Researcher: The target is a helix-turn-helix domain containing protein from Termititenax, possibly just one domain of it. The site spans helices and loops, including the C-terminal tail.

Target: MSDSQELQELCAILAKCCPKLSGEFLRAILTPNELRELCQRWRIIKMLAAGKAQREIAQTLKTSLCKITRGSRELQKKNSPLLQALQIRKQLRSQ

Starting antibody Fv: VH: QVQLRESGPGLVKPSQTLSLTCTVSGDSVTSSNVNWNWIRQRPGRGLEWIGYIYSNGVTYYNPSLRSRIAISLETAKNQLSLRLSSVSAADTAIYYCARAGLPNPSSRFLLALIFWGQGTLVTVSS VL: DIQMTQSPSSLSASVGDRVTITCRASHNVYTLLNWYQQKPGKAPKLLIYAADNLHSGVPSRFSGSGSRTDFTLTISSLQPEDFAAYYCQQDLLDYYTFGQGTRLEIK

In silico complex, binder last:
Amino acid sequence: MSDSQELQELCAILAKCCPKLSGEFLRAILTPNELRELCQRWRIIKMLAAGKAQREIAQTLKTSLCKITRGSRELQKKNSPLLQALQIRKQLRSQ
Amino acid sequence: QVQLRESGPGLVKPSQTLSLTCTVSGDSVTSSNVNWNWIRQRPGRGLEWIGYIYSNGVTYYNPSLRSRIAISLETAKNQLSLRLSSVSAADTAIYYCARAGLPNPSSRFLLALIFWGQGTLVTVSS
Amino acid sequence: DIQMTQSPSSLSASVGDRVTITCRASHNVYTLLNWYQQKPGKAPKLLIYAADNLHSGVPSRFSGSGSRTDFTLTISSLQPEDFAAYYCQQDLLDYYTFGQGTRLEIK
Repeated sequence: MSDSQELQELCAILAKCCPKLSGEFLRAILTPNELRELCQRWRIIKMLAAGKAQREIAQTLKTSLCKITRGSRELQKKNSPLLQALQIRKQLRSQ
Repeated sequence: QVQLRESGPGLVKPSQTLSLTCTVSGDSVTSSNVNWNWIRQRPGRGLEWIGYIYSNGVTYYNPSLRSRIAISLETAKNQLSLRLSSVSAADTAIYYCARAGLPNPSSRFLLALIFWGQGTLVTVSS
Repeated sequence: DIQMTQSPSSLSASVGDRVTITCRASHNVYTLLNWYQQKPGKAPKLLIYAADNLHSGVPSRFSGSGSRTDFTLTISSLQPEDFAAYYCQQDLLDYYTFGQGTRLEIK
């Protein structure tokens, strides 16, 4: 079974999960380091969307420019799923 | 067919609070995946976004006006409201309400200002 | 705070001309830029969303392009009904920002 097929199955399962179960699932299947990297990639995306300079992001998050450049490239893609996620986030946040 | 219509006083005195109501028909202000906006336009000038509100009450305001703005929903009346405090002549404008929604129902990520009211002129004068 | 600057502020063109209006963002807005048309005495109308997607019902002579900070609205063959003001608008941040507008006059 290809990685694409495995990912499709995992996404189908997560789509049926509430936020609590989704968090428990991710903590169970990922190592602490992998989870930390996942969260860091999301922090990078949020800071890029806020207009922060890449050097400021690298210093604040103690992360490489390579990871930040990757985040920016993914946000640039046509119909970027990360841009959609950022729009969804606007509705979830309290002011 | 979503329709929006602004209403309120056409004349407001300086230092008072401008109050406008937007009545929505053909849709509910509680609809998901939309936000409800106020935009204004000074005579002969460009568009200026004032703020928007989601159905769950989360608001976002233009930073330059934020201290004077209050946007709220009146769910029972299916209405959006704007209060702008401490007005001056600089607040004389046509005020629009507008609904930002999905331009393409198959795309789940971008909102755009699709439905607009006709606009209402508010003059701030002694 | 993000600035959206349109060029030109106004222009005149003849029916049939190709018209180009630009919008520059002070920050990278990726593809989150919309274009609106406003005819005199009327509310604005959506033309283009997400930089290059034509809204339903908008004539195919309208197109959008660009990403990051530089965006273009093009009218390939100007028609008399295209006399209007045109606005870009960013949707990346927690607030919307409009460009100052471009007034298009038809000769």

Modeller: Every structure and outcome here is computed, not measured. Numbering is sequential along each chain. Binder residues are marked heavy or light, and unmarked residues are the target's. The starting sequence is our first reference.

Researcher: Heavy F109, in CDR-H3, rests against Q84. Can I order heavy F109Y without losing binding?

Modeller: Yes, predicted binding holds steady. Tyrosine only grazes Q84, so its hydroxyl apparently adds little. The reference stays.

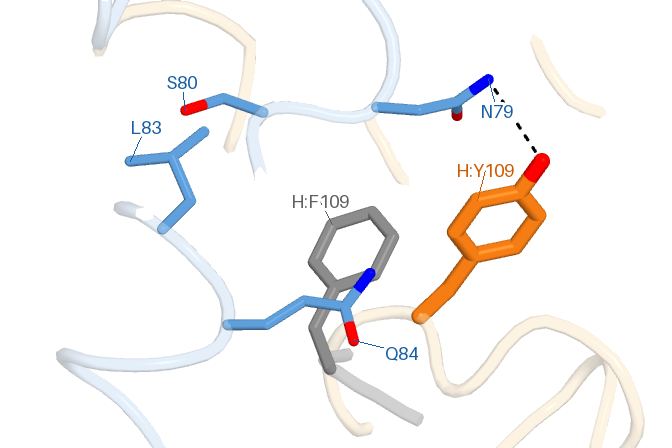
Heavy F109Y near N79, S80, L83 and Q84, with the old side chain gray, the new one orange and the target blue. Each close-up shows one of several predicted models, with close polar atoms joined by dashes; a bond that most other predictions lack is treated as absent in the text.

Researcher: Heavy Y52 brushes K90, and light N53 brushes K78. How do you rate heavy Y52I + light N53L?

Modeller: It hurts predicted binding. Neither replacement keeps a steady contact, and heavy Y54 loses K90 and Q91. The old residues may support their neighbours, but the edits can't be separated.

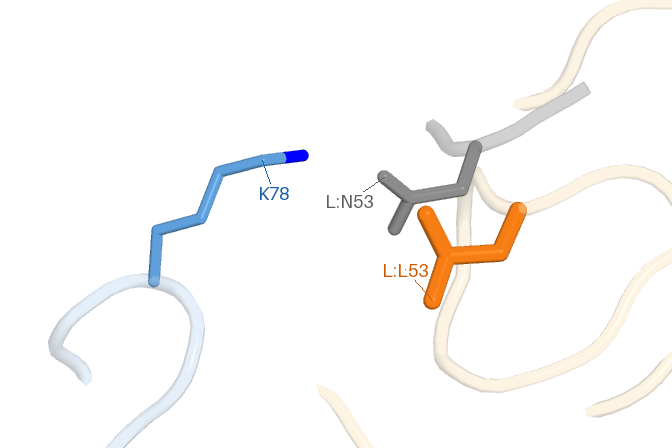
Light N53L beside K78.

Researcher: Heavy V58 lies against R93, and light D52 forms a salt bridge with K78. Would heavy V58Q + light D52Q bind any differently?

Modeller: Yes, more weakly in the prediction, with no reliable placement on the target. Glutamine lacks the charge for that bridge, though either edit could be responsible.

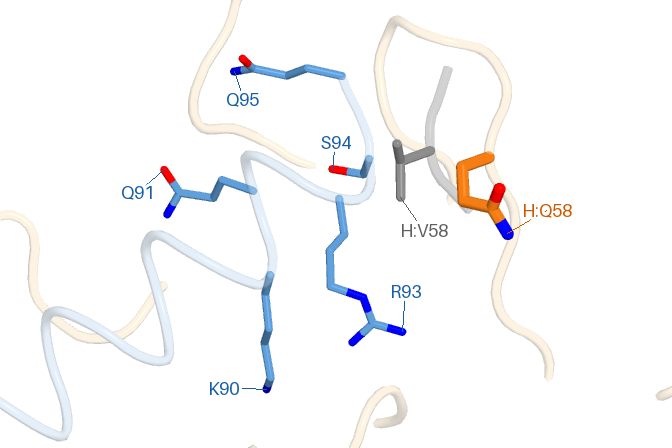
Heavy V58Q with K90, Q91, R93, S94 and Q95.

Researcher: Heavy Y60 hydrogen-bonds to the K90 backbone and contacts Q95, while light T31 skims Q76 and L83. Does heavy Y60H + light T31I reduce affinity?

Modeller: No, predicted affinity seems steady. Histidine adds the R93 backbone and S94, and isoleucine meets K78 and L83, but light D94 loses its salt bridge with R93. Gains and losses may cancel, and we keep the reference.

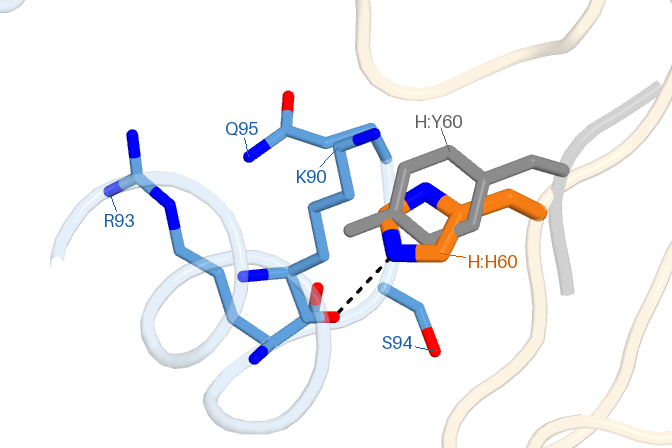
Heavy Y60H with K90, R93, S94 and Q95.

Researcher: Heavy Y54, in CDR-H2, sits against K90 and Q91. Does heavy Y54E gain or lose affinity?

Modeller: It is predicted to lose a great deal, and no dependable pose emerges. Even beside a lysine, negative charge apparently can't replace the ring's broad packing surface.

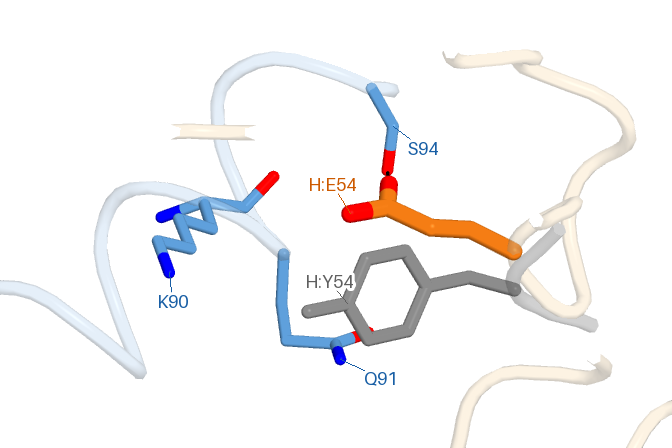
Heavy Y54E with K90, Q91 and S94.

Researcher: Light H27 just reaches G51. Is light H27T safe to order?

Modeller: Yes, binding is expected to hold steady. Threonine is equally marginal at G51, suggesting that this position contributes little. The reference is unchanged.

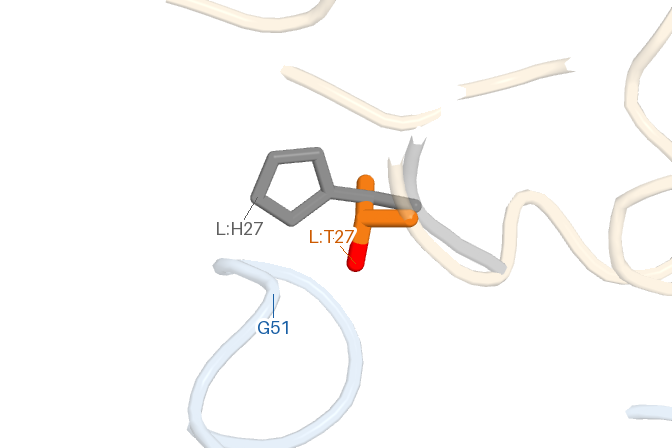
Light H27T beside G51.

Researcher: Back to heavy Y54, against K90 and Q91, and light N53, close to K78. Does heavy Y54H + light N53S help or hurt?

Modeller: It hurts badly in the prediction, leaving the pose uncertain. A smaller, more polar ring may cover K90 and Q91 poorly, though the serine could contribute.

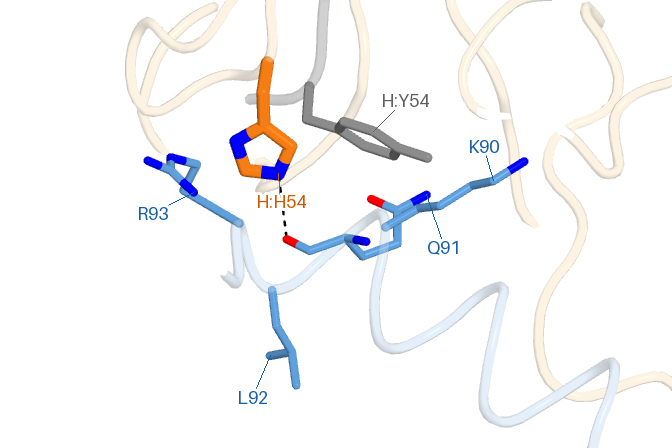
Heavy Y54H with K90, Q91, L92 and R93.

Researcher: Would heavy F109P + light N53K, replacing the Q84 contact and the faint K78 contact, change binding?

Modeller: Yes, modelled binding is weaker. Proline makes no lasting contact, lysine hydrogen-bonds to N79, and the binder shifts, costing heavy N56 and heavy Y60 their bonds to the target backbone. Proline may distort CDR-H3, but its effect isn't isolated.

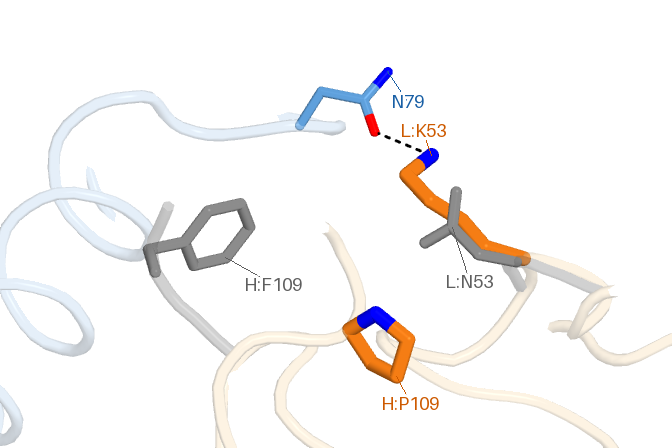
Heavy F109P + light N53K with N79, the old binder laid onto the new pose.

Researcher: Heavy V58 contacts R93. Light D91 hydrogen-bonds through its backbone to Q87 and K90, and salt-bridges K90. Does heavy V58S + light D91Y lower affinity?

Modeller: Yes, predicted affinity falls sharply, without a trustworthy pose. Tyrosine swaps charge for bulk near K90, and serine offers less hydrophobic surface. Either could matter.

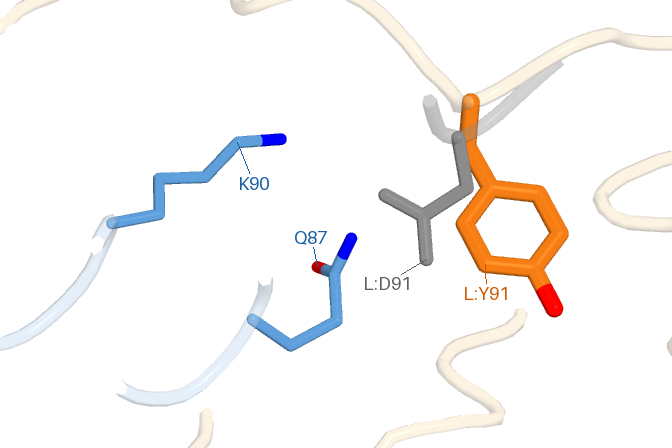
Light D91Y with Q87 and K90.

Researcher: The heavy T59 backbone bonds to Q95, and light Y30 nestles against L75, Q76 and L83. Is heavy T59D + light Y30G a gain or a loss?

Modeller: A large predicted loss, with no clear binding arrangement. Glycine probably leaves the two leucines uncovered, although the aspartate may also cost something.

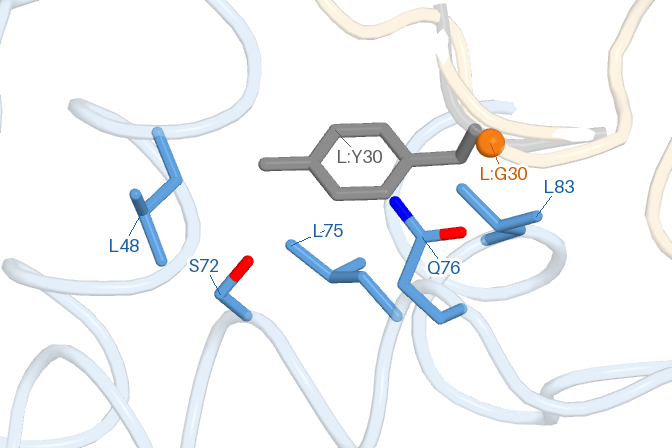
Light Y30G with L48, S72, L75, Q76 and L83, the variant laid onto the earlier design's pose.

Researcher: Heavy Y54 touches K90 and Q91, and light D91 engages Q87 and K90. Can I order heavy Y54R + light D91G and keep binding?

Modeller: No, binding is expected to drop steeply, and the pose is unresolved. Adding positive charge while removing negative charge plausibly disfavors a patch containing K90 and R93. The tyrosine ring is gone too.

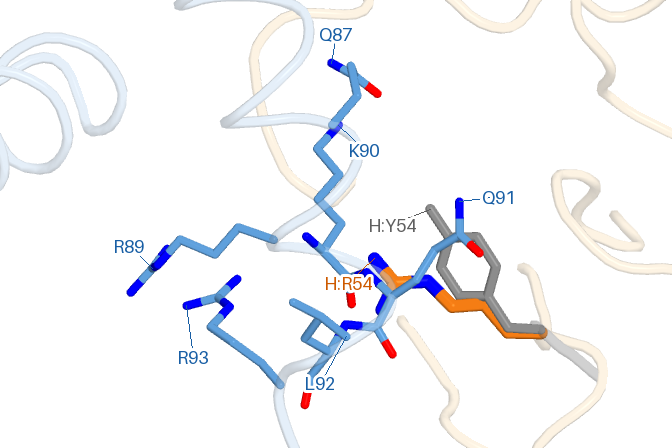
Heavy Y54R with Q87, R89, K90, Q91, L92 and R93, the variant laid onto the earlier design's pose.

Researcher: How do you rate heavy Y60H alone, where tyrosine meets the K90 backbone and Q95?

Modeller: It helps predicted binding and becomes the reference. Histidine hydrogen-bonds to the backbones of K90 and R93 and lies against S94 and Q95. Heavy V58 gains Q91 and S94, and the heavy T59 backbone bonds to S94. The compact polar ring probably lets the tail settle closer, and light T31I seems to have offset this benefit earlier.

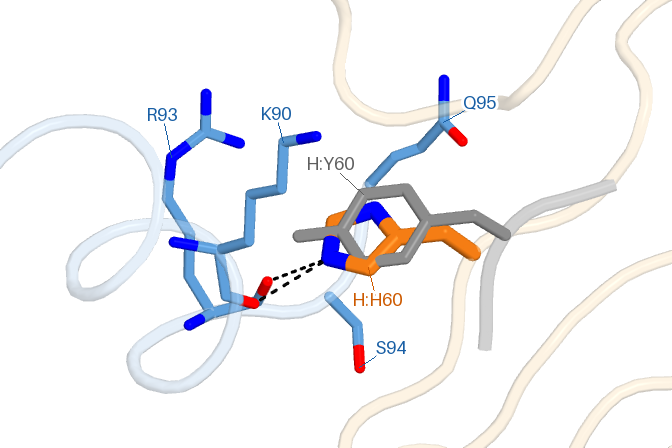
Heavy Y60H with K90, R93, S94 and Q95.

Researcher: Heavy V58 now touches Q91, R93 and S94, while light D94 only skirts K90 and Q95. Would heavy V58A + light D94Y bind differently?

Modeller: Yes, more weakly by prediction. Tyrosine hydrogen-bonds to R89 and contacts K90 and Q95, but alanine retains only R93. Lost packing or lost negative charge may outweigh the additions.

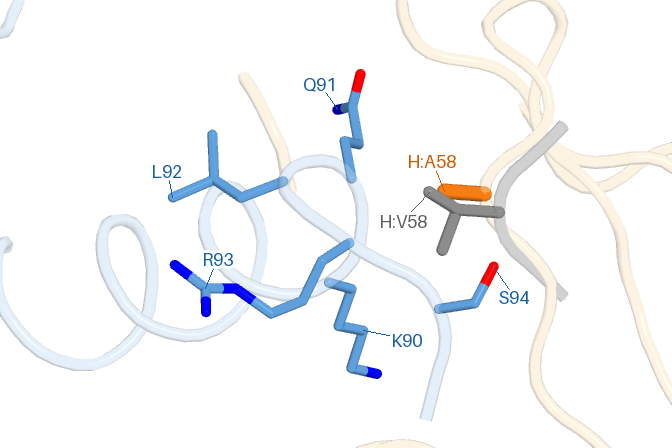
Heavy V58A with K90, Q91, L92, R93 and S94.

Researcher: Heavy Y61 bonds to Q95 through its own backbone. Does heavy Y61R reduce affinity?

Modeller: No, computed affinity is about the same. Arginine bonds to the Q95 backbone, perhaps trading one link for another. We don't carry it forward.

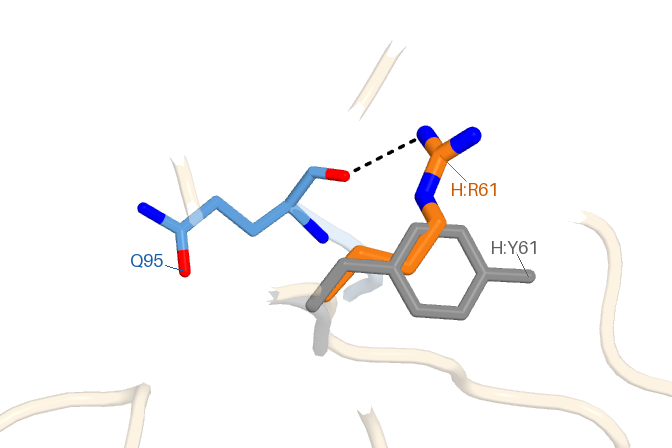
Heavy Y61R beside Q95.

Researcher: Heavy N33 grazes Q91, and light Y30 covers L75, Q76 and L83. Does heavy N33I + light Y30G gain or lose affinity?

Modeller: It loses greatly in the prediction, with no convincing pose. Both designs carrying this glycine fare similarly, which points toward the missing ring without isolating it.

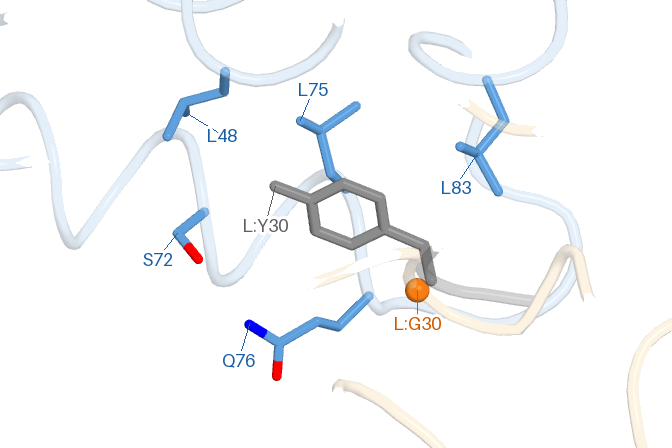
Light Y30G with L48, S72, L75, Q76 and L83.

Researcher: Light H27 now rests on G51, and light Y30 on L75, Q76 and L83. Can I safely order light H27T + light Y30W?

Modeller: No, predicted binding drops severely. Tryptophan additionally reaches L48 and S72, but threonine lets go of G51 and light L93 loses A50. Light H27T was neutral in the starting design, so the larger ring may fit poorly despite touching more.

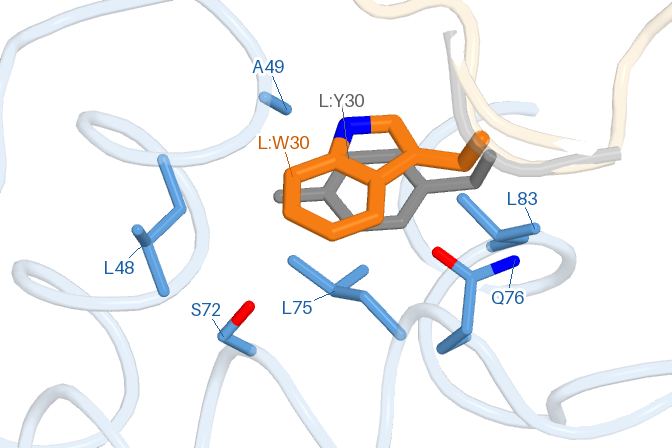
Light Y30W with L48, A49, S72, L75, Q76 and L83.

Researcher: Heavy S107 has no stable target contact, and heavy F109 meets Q84. How do you rate heavy S107R + heavy F109Y?

Modeller: It helps predicted binding, and this is the new reference. Tyrosine contacts Q84 and I88, heavy L111 and light L32 gain Q87, and heavy N33 hydrogen-bonds to Q91. Light D91 loses its K90 salt bridge, and light L93 loses A50. Arginine makes no steady contact, and heavy F109Y alone was neutral earlier, so the pair may act by reshaping CDR-H3.

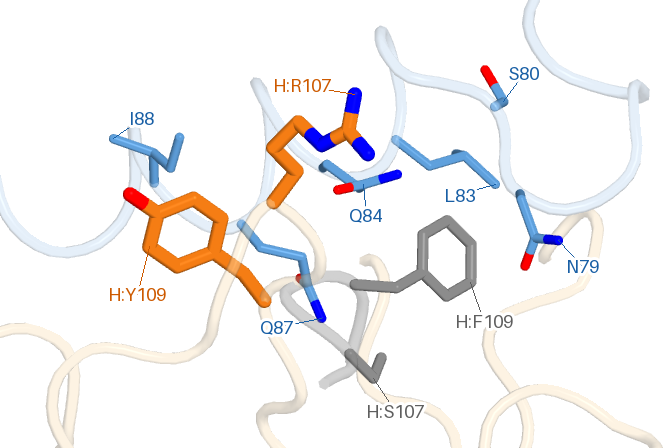
Heavy S107R + heavy F109Y with N79, S80, L83, Q84, Q87 and I88.

Researcher: Heavy V58 touches Q91, R93 and S94, and light L32 touches L83 and Q87. Would heavy V58Y + light L32Q alter binding?

Modeller: Yes, it is predicted to be far weaker. Tyrosine reaches only Q95 and glutamine only L83, while heavy T59 loses its bond to S94 and heavy H60 its bonds to K90 and R93. Bulk may displace the tail, and glutamine may pack less well than leucine.

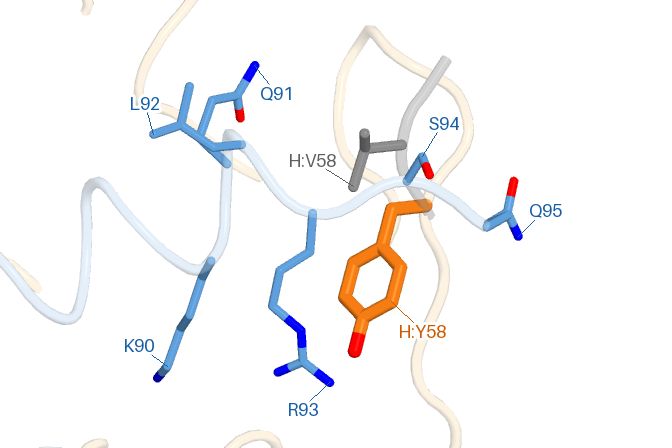
Heavy V58Y with K90, Q91, L92, R93, S94 and Q95.

Researcher: Which design is best overall?

Modeller: Heavy Y60H + heavy S107R + heavy F109Y. Its predicted binding is far better than the start's, with moderate confidence in the interface.

Final sequence: VH: QVQLRESGPGLVKPSQTLSLTCTVSGDSVTSSNVNWNWIRQRPGRGLEWIGYIYSNGVTHYNPSLRSRIAISLETAKNQLSLRLSSVSAADTAIYYCARAGLPNPSRRYLLALIFWGQGTLVTVSS VL: DIQMTQSPSSLSASVGDRVTITCRASHNVYTLLNWYQQKPGKAPKLLIYAADNLHSGVPSRFSGSGSRTDFTLTISSLQPEDFAAYYCQQDLLDYYTFGQGTRLEIK

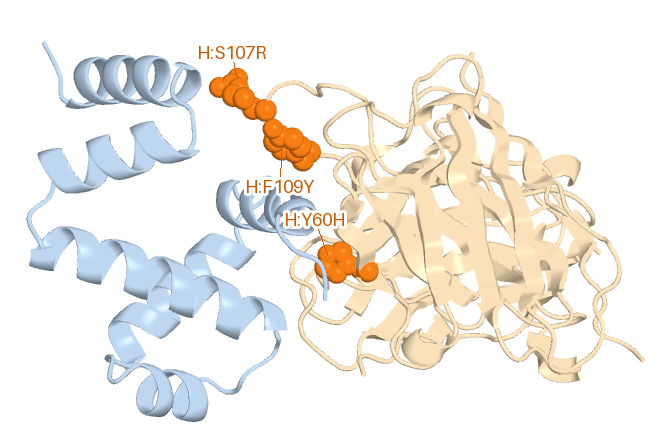
The final complex, with the target pale blue, the binder pale orange and the changed side chains as orange spheres.

Researcher: What does this target want from a binder?

Modeller: The predictions favor a close fit along K90 to Q95, with tyrosine at heavy 54, compact hydrophobic valine at heavy 58 and histidine at heavy 60 to bond to the target backbone. On the helices, they favor tyrosine at light 30 over L75, Q76 and L83, leucine at light 32 by L83 and Q87, and tyrosine at heavy 109, paired with arginine at heavy 107, by Q84 and I88. They also support keeping the aspartates at light 52 and light 91, facing K78 and K90, although the K90 salt bridge itself appears dispensable.

They discourage replacing heavy Y54, resizing light Y30 or heavy V58, and putting proline at heavy 109. Much of that evidence comes from paired edits, so individual blame is uncertain. Extra contacts alone don't ensure better predicted binding.